The binder covered a largely helical surface of large ribosomal subunit protein uL29, from an unclassified member of the Elusimicrobiota. Two phenylalanines lay a turn apart on this surface, bordered by glutamates, lysines and arginines, with a serine and an isoleucine toward one end.

Target sequence: MQFKGQDRAAVRQLPEKELQAQLKETEEKLFKLKFSNSITPLKNGHEIAHLRKHRARLLTWIRQKNIKGAARA

Starting minibinder, 94 residues: HFTLRQLVMGLRRVLLEAKREGDEEEIQVTANMYRDLINLAEAAMAEGAKEFTLSPEQLLALMTADAYSKEPNELSPDELRRRAEAVLAAYESQ

The two are predicted to dock like this:
């Protein structure tokens, strides 16, 4: 989450471009953790699960802005 | 340091999981990493290297910018995986 002091409801209100930037960062961090785990036996399972949930939320929010949430403007 | 075997087999594990999940973006990132690894390992062999390793810093560099390119590769992800395995086999047969 890029905005300290703001909750997840505030992130949901961000413009699509900002949501896309957060999605890209989340996907890159996920790949790095997954590949590092595949080489080294130590796992960061809780962080991977957390990032997967965040990615899913970002995808849903982006989809909503493209279909329904953006219609207000 | 990470050996070529660790890198090739680690990418294989990630590729197989990405295929099971239908994660096309992760398949692309994995293919890009295979491409770059093949190029580095083949170049090193052509210069006479008997083994290939990456430091943690070199691995991080591999996982940056070029790995996330959306440009299509000439070879499919499976062809890149097979080529990387062939390069590994060539190193191990020396």
């Amino acid at each position: 989450m890029q905005f300290k002091g703001q909750d997840r409801a505030a992130v949901r209100q961000l413009p699509e471009k900002e949501l896309q930037a957060q999605l890209k960062e989340t996907e890159e961090k996920l790949f790095k953790l997954k590949f590092s785990n595949s080489i080294t036996p130590l796992k960061n399972g809780h962080e991977i699960a957390h990032l997967r949930k965040h990615r899913a939320r970002l995808l849903t929010w982006i989809r909503q802005k493209n279909i329904k949430g953006a219609a207000r403007a | 340091h990470f050996t070529l075997r660790q890198l090739v087999m680690g990418l294989r594990r990630v590729l197989l999981e990405a295929k099971r999940e239908g994660d096309e973006e992760e398949i692309q990132v994995t293919a890009n990493m295979y491409r770059d690894l093949i190029n580095l390992a083949e170049a090193a062999m052509a210069e006479g290297a008997k083994e290939f390793t990456l430091s943690p810093e070199q691995l991080l560099a591999l996982m940056t910018a070029d790995a996330y390119s959306k440009e299509p590769n000439e070879l499919s992800p499976d062809e890149l995986r097979r080529r990387a395995e062939a390069v590994l086999a060539a190193y191990e047969s020396q």

All structures and binding outcomes described here were computed, and none was measured. Each step was compared with the incumbent, the best design up to that point.

## Step 1: Position 26

Consider E26M, which raised predicted affinity greatly over the starting design and was carried forward. In the binder's second helix, Glu26 had lain against target Phe31 and formed a salt bridge with Lys34. Methionine touched both and reached target Leu30, while binder Glu17 took over the salt bridge. Binder Met63 and Tyr68 also met Phe31, although Leu59 left target Phe35. A flexible, nonpolar side chain probably suited this aromatic neighbourhood better than a carboxylate.

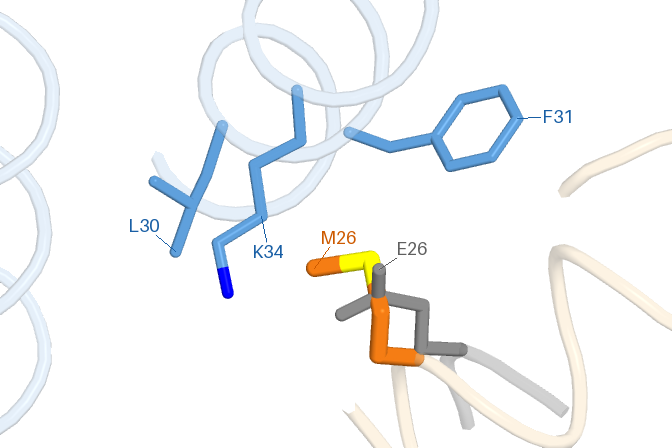
E26M beside target Leu30, Phe31 and Lys34, with the old side chain gray, the new one orange and target residues blue. Dashes in these pictures mark polar contacts in a single prediction; only those that persist from model to model count as bonds in the text.

## Step 2: Position 29

With V29M, the modelled binder held the target more firmly and became the incumbent. Valine, a turn further along the second helix, had touched only target Phe31, whereas methionine also lay along Glu27 and Glu28. Its reach apparently outweighed losses elsewhere, including a salt bridge from binder Lys70 to target Glu27.

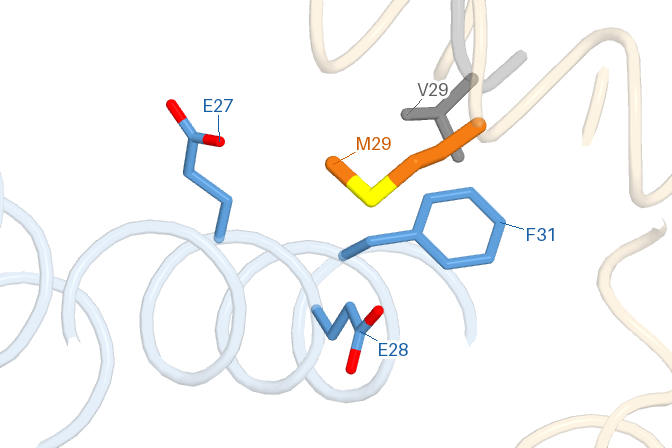
V29M beside target Glu27, Glu28 and Phe31.

## Step 3: Position 14

V14W was predicted to reduce affinity sharply and was discarded. Val14, in the binder's first helix, had faced the target's phenylalanine pair. The variant could not be placed reliably, so its contacts were unknown, but the indole may have been too bulky to fit.

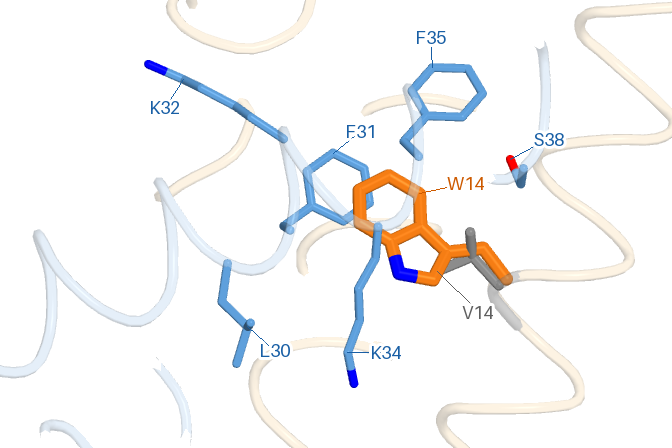
V14W, laid onto the incumbent's pose, among target Leu30, Phe31, Lys32, Lys34, Phe35 and Ser38.

## Step 4: Position 13

When the binder carried R13Y, its computed affinity held about steady, and arginine stayed. From the first helix, Arg13 had rested against target Ser38 and hydrogen-bonded to its backbone. Tyrosine kept only the packing, suggesting that this bond was dispensable or its loss compensated.

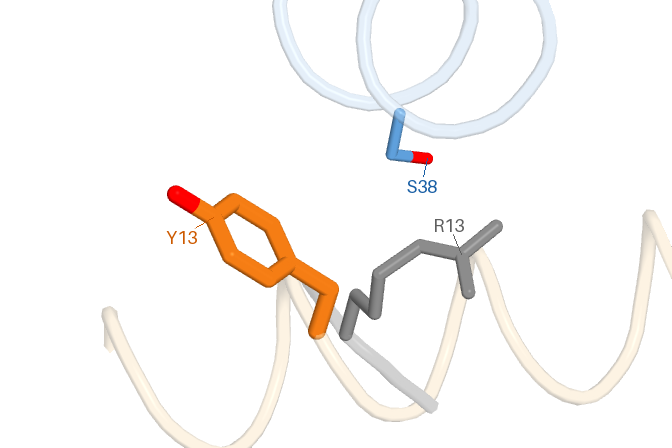
R13Y beside target Ser38.

## Step 5: Positions 25 and 66

The pair E25V/D66A raised predicted affinity, and both edits were kept. In the second helix, Glu25 had placed a negative charge near target Glu27, and valine preserved the contact without it. In the third, Asp66 had lacked a steady partner, and alanine only grazed target Phe31. Nearby packing shifted both ways, with binder Leu7 gaining target Phe35 and binder Val14 losing Phe31. Relief of repulsion was a plausible cause, but neither edit was tested alone.

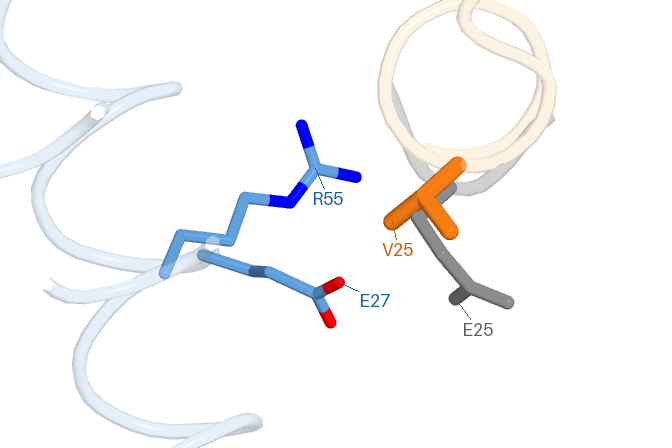
E25V beside target Glu27 and Arg55.

## Step 6: Position 25

With V25Y, the modelled binder held the target far less firmly, so valine remained. Tyrosine still touched target Glu27, but binder Met26 and Met29 both lost that residue, and binder Leu7 parted from target Phe35. The large ring seemed to disturb its neighbours' packing.

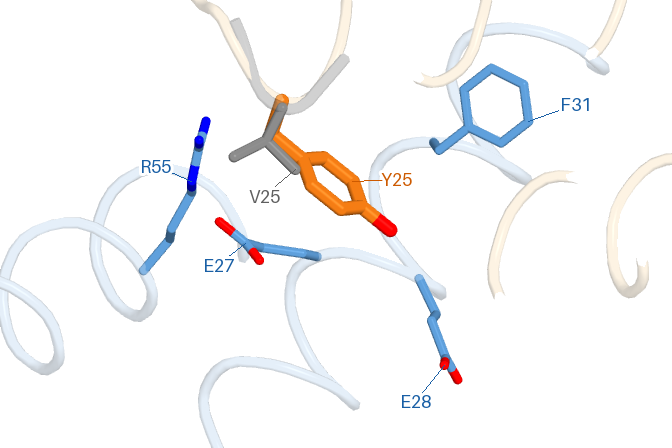
V25Y beside target Glu27, Glu28, Phe31 and Arg55.

## Step 7: Position 2

F2W was predicted to leave affinity much as it was, and the incumbent stood. Phe2, in the binder's opening loop, had leaned on target Ile39. Tryptophan reached Thr40 as well, but the added contact at this edge brought no evident benefit.

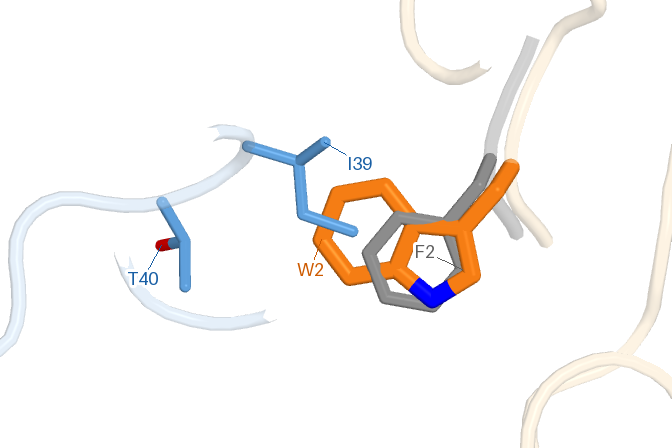
F2W beside target Ile39 and Thr40.

## Step 8: Position 68

When the binder carried Y68E, its expected affinity hardly moved, and the edit was set aside. Tyr68, in the third helix, had touched target Lys24 and Glu28 and hydrogen-bonded to the latter. Glutamate instead put like charges together, and binder Ala67 lost its backbone hydrogen bond to Lys24. The contacts did not explain why this cost so little.

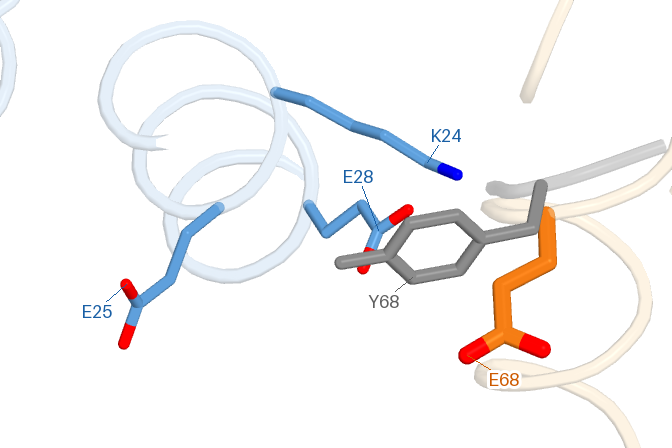
Y68E beside target Lys24, Glu25 and Glu28.

## Step 9: Position 10

Consider G10Q, which lowered predicted affinity and was rejected. Gly10, in the first helix, had made a backbone hydrogen bond to target Ser38. Glutamine touched target Phe35, Ser38 and Ile39, but that bond disappeared, as did the one from binder Arg13. Having no side chain probably let glycine bring the helices close.

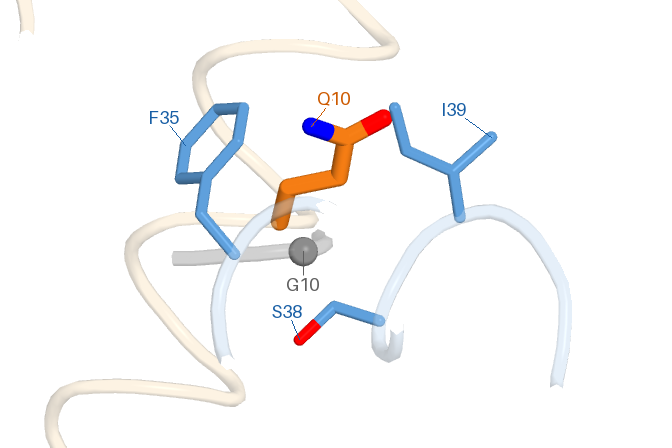
G10Q beside target Phe35, Ser38 and Ile39.

## Step 10: Position 68

With Y68Q, the modelled binder held the target about as firmly, and tyrosine was retained. Glutamine kept the packing and hydrogen bond with target Glu28, while the links from binder positions 67 and 68 to target Lys24 lapsed. Those links apparently contributed little.

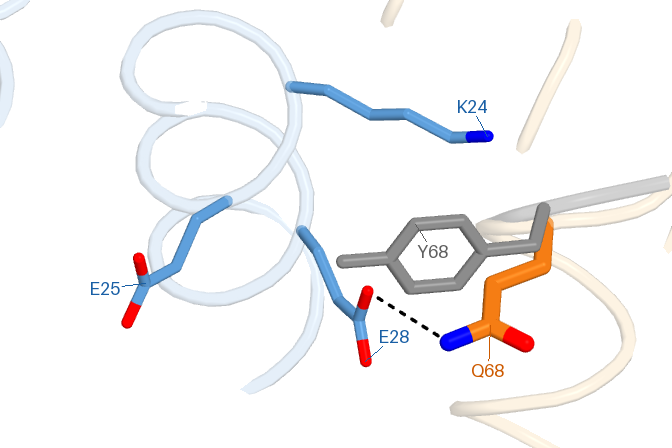
Y68Q beside target Lys24, Glu25 and Glu28.

## Step 11: Positions 68 and 70

Y68E/K70E was predicted to roughly preserve affinity, and neither edit was adopted. Binder Glu68 again traded tyrosine's contacts for a like charge near target Glu28. Position 70, in a binder loop, had no lasting partner before or after, which may explain why reversing its charge was tolerated.

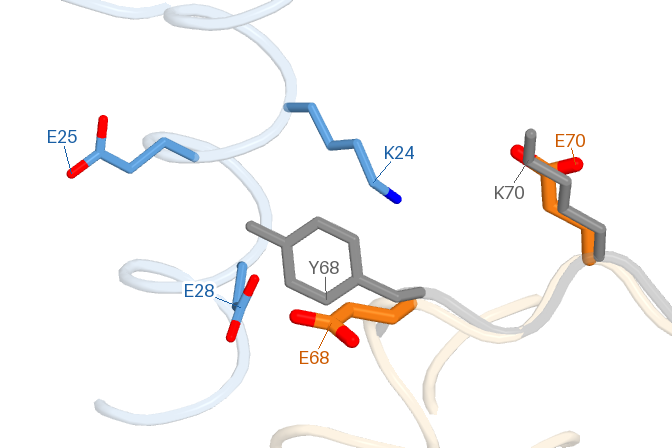
Y68E/K70E, with target Lys24, Glu25 and Glu28.

## Step 12: Position 2

When the binder carried F2Y, its computed affinity stayed about level, leaving the incumbent in place. Tyrosine rested on target Ile39 as phenylalanine and tryptophan had, suggesting that any of these rings could cover it.

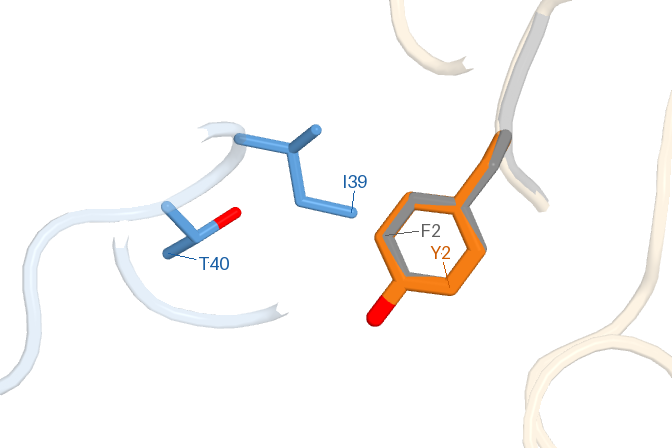
F2Y beside target Ile39 and Thr40.

## Step 13: Position 14

V14L neither clearly raised nor lowered predicted affinity and was not kept. The incumbent's valine touched target Phe35, while leucine also reached Phe31 and Lys34. The site seemed to have room for a modestly larger aliphatic group, though not for tryptophan.

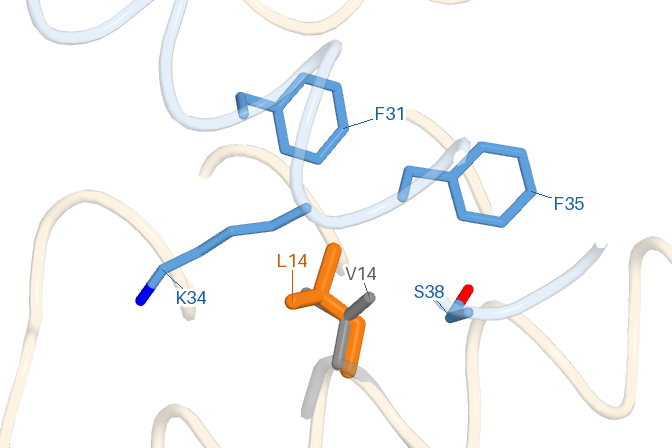
V14L beside target Phe31, Lys34, Phe35 and Ser38.

## Step 14: Positions 49 and 83

With A49K/R83A, the modelled binder held the target about as firmly, and the incumbent continued. Position 49 lay in a loop and position 83 in the fourth helix. Neither steadily engaged the target before or after, consistent with the outcome.

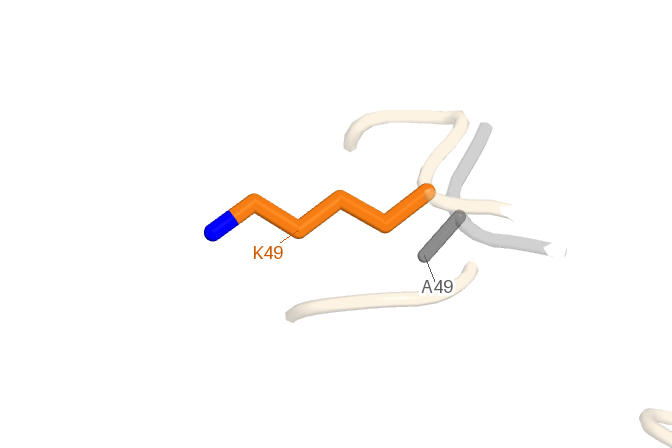
A49K, with no target residue near enough to be drawn.

## Step 15: Positions 6 and 23

Q6F/D23G was predicted to reduce affinity greatly and was dropped. Gln6, in the first helix, had only brushed target Ile39, while Asp23, in the following loop, had formed a salt bridge with target Arg55. No dependable arrangement emerged for the variant. Glycine removed the charge and may have loosened the loop, but the new phenylalanine could also have been responsible.

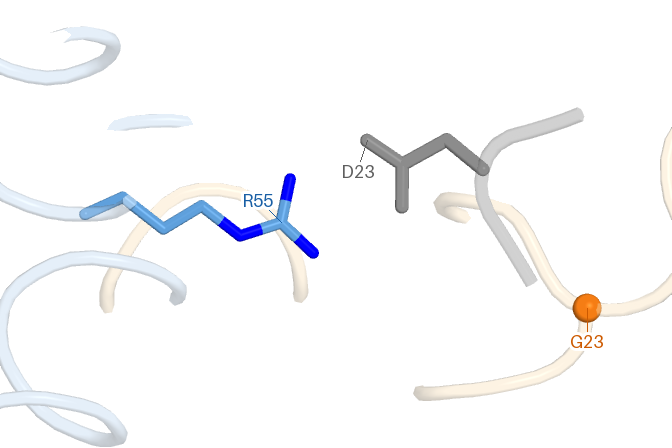
D23G, laid onto the incumbent's pose, beside target Arg55.

## Step 16: Position 60

When the binder carried L60D, its expected affinity held roughly steady, and leucine stayed. Leu60, in the third helix, had lain against target Lys32, whereas aspartate formed a salt bridge with it. Lysine offers both a hydrocarbon stem and a charged tip, and engaging either seemed to serve.

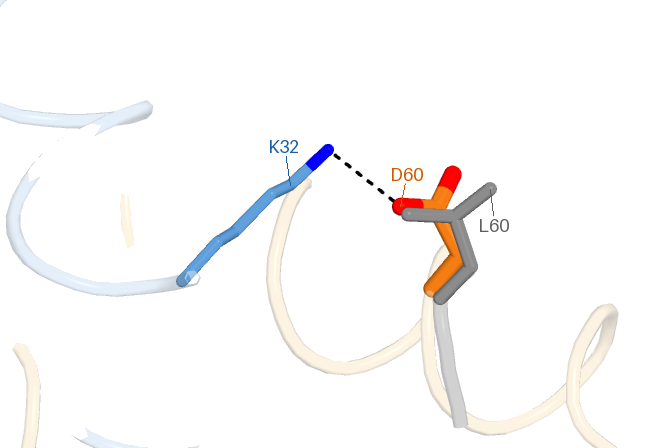
L60D beside target Lys32.

## What the predictions favored

The best design was the incumbent from step 5, carrying E25V/E26M/V29M/D66A. It was predicted to bind far better than the start, through a confidently modelled interface.

Final sequence: HFTLRQLVMGLRRVLLEAKREGDEVMIQMTANMYRDLINLAEAAMAEGAKEFTLSPEQLLALMTAAAYSKEPNELSPDELRRRAEAVLAAYESQ

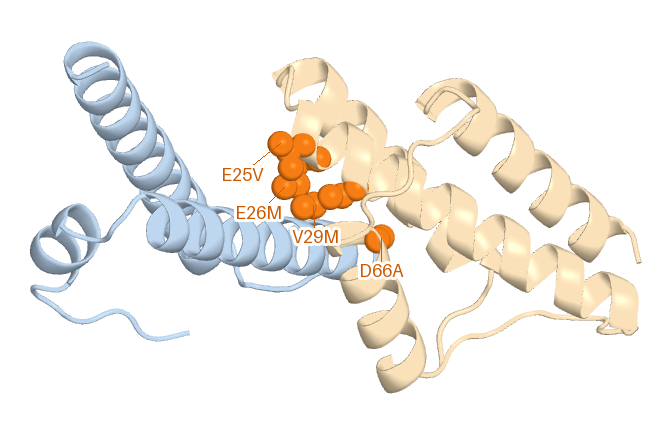
The final complex, with the target pale blue, the binder pale orange and side chains that differ from the start as orange spheres.

The predictions favored nonpolar cover for target Phe31 and Phe35. Methionines at binder positions 26 and 29 lay against Phe31, Met33 and Met63 spanned both rings, and Leu7, Leu11, Val14 and Leu59 met Phe35. Valine or leucine served at position 14, and a compact, uncharged valine appeared to suit position 25.

Polar contacts bordered this patch. Glycine was preferred to glutamine at binder position 10, opposite target Ser38. Binder Glu17 and Glu21 paired with target Lys34 and Arg52, and binder Asp23 with target Arg55, though none of these acids was edited alone. Binder positions 2, 13, 60 and 68 accepted the alternatives tried without clear gain.

The predictions disfavored glutamate at binder position 26, large aromatic rings at 14 and 25, and the combination Q6F/D23G. Extra contacts alone did not ensure higher predicted affinity, and the results pointed instead to side chains sized to preserve their neighbours' packing and hydrogen bonds.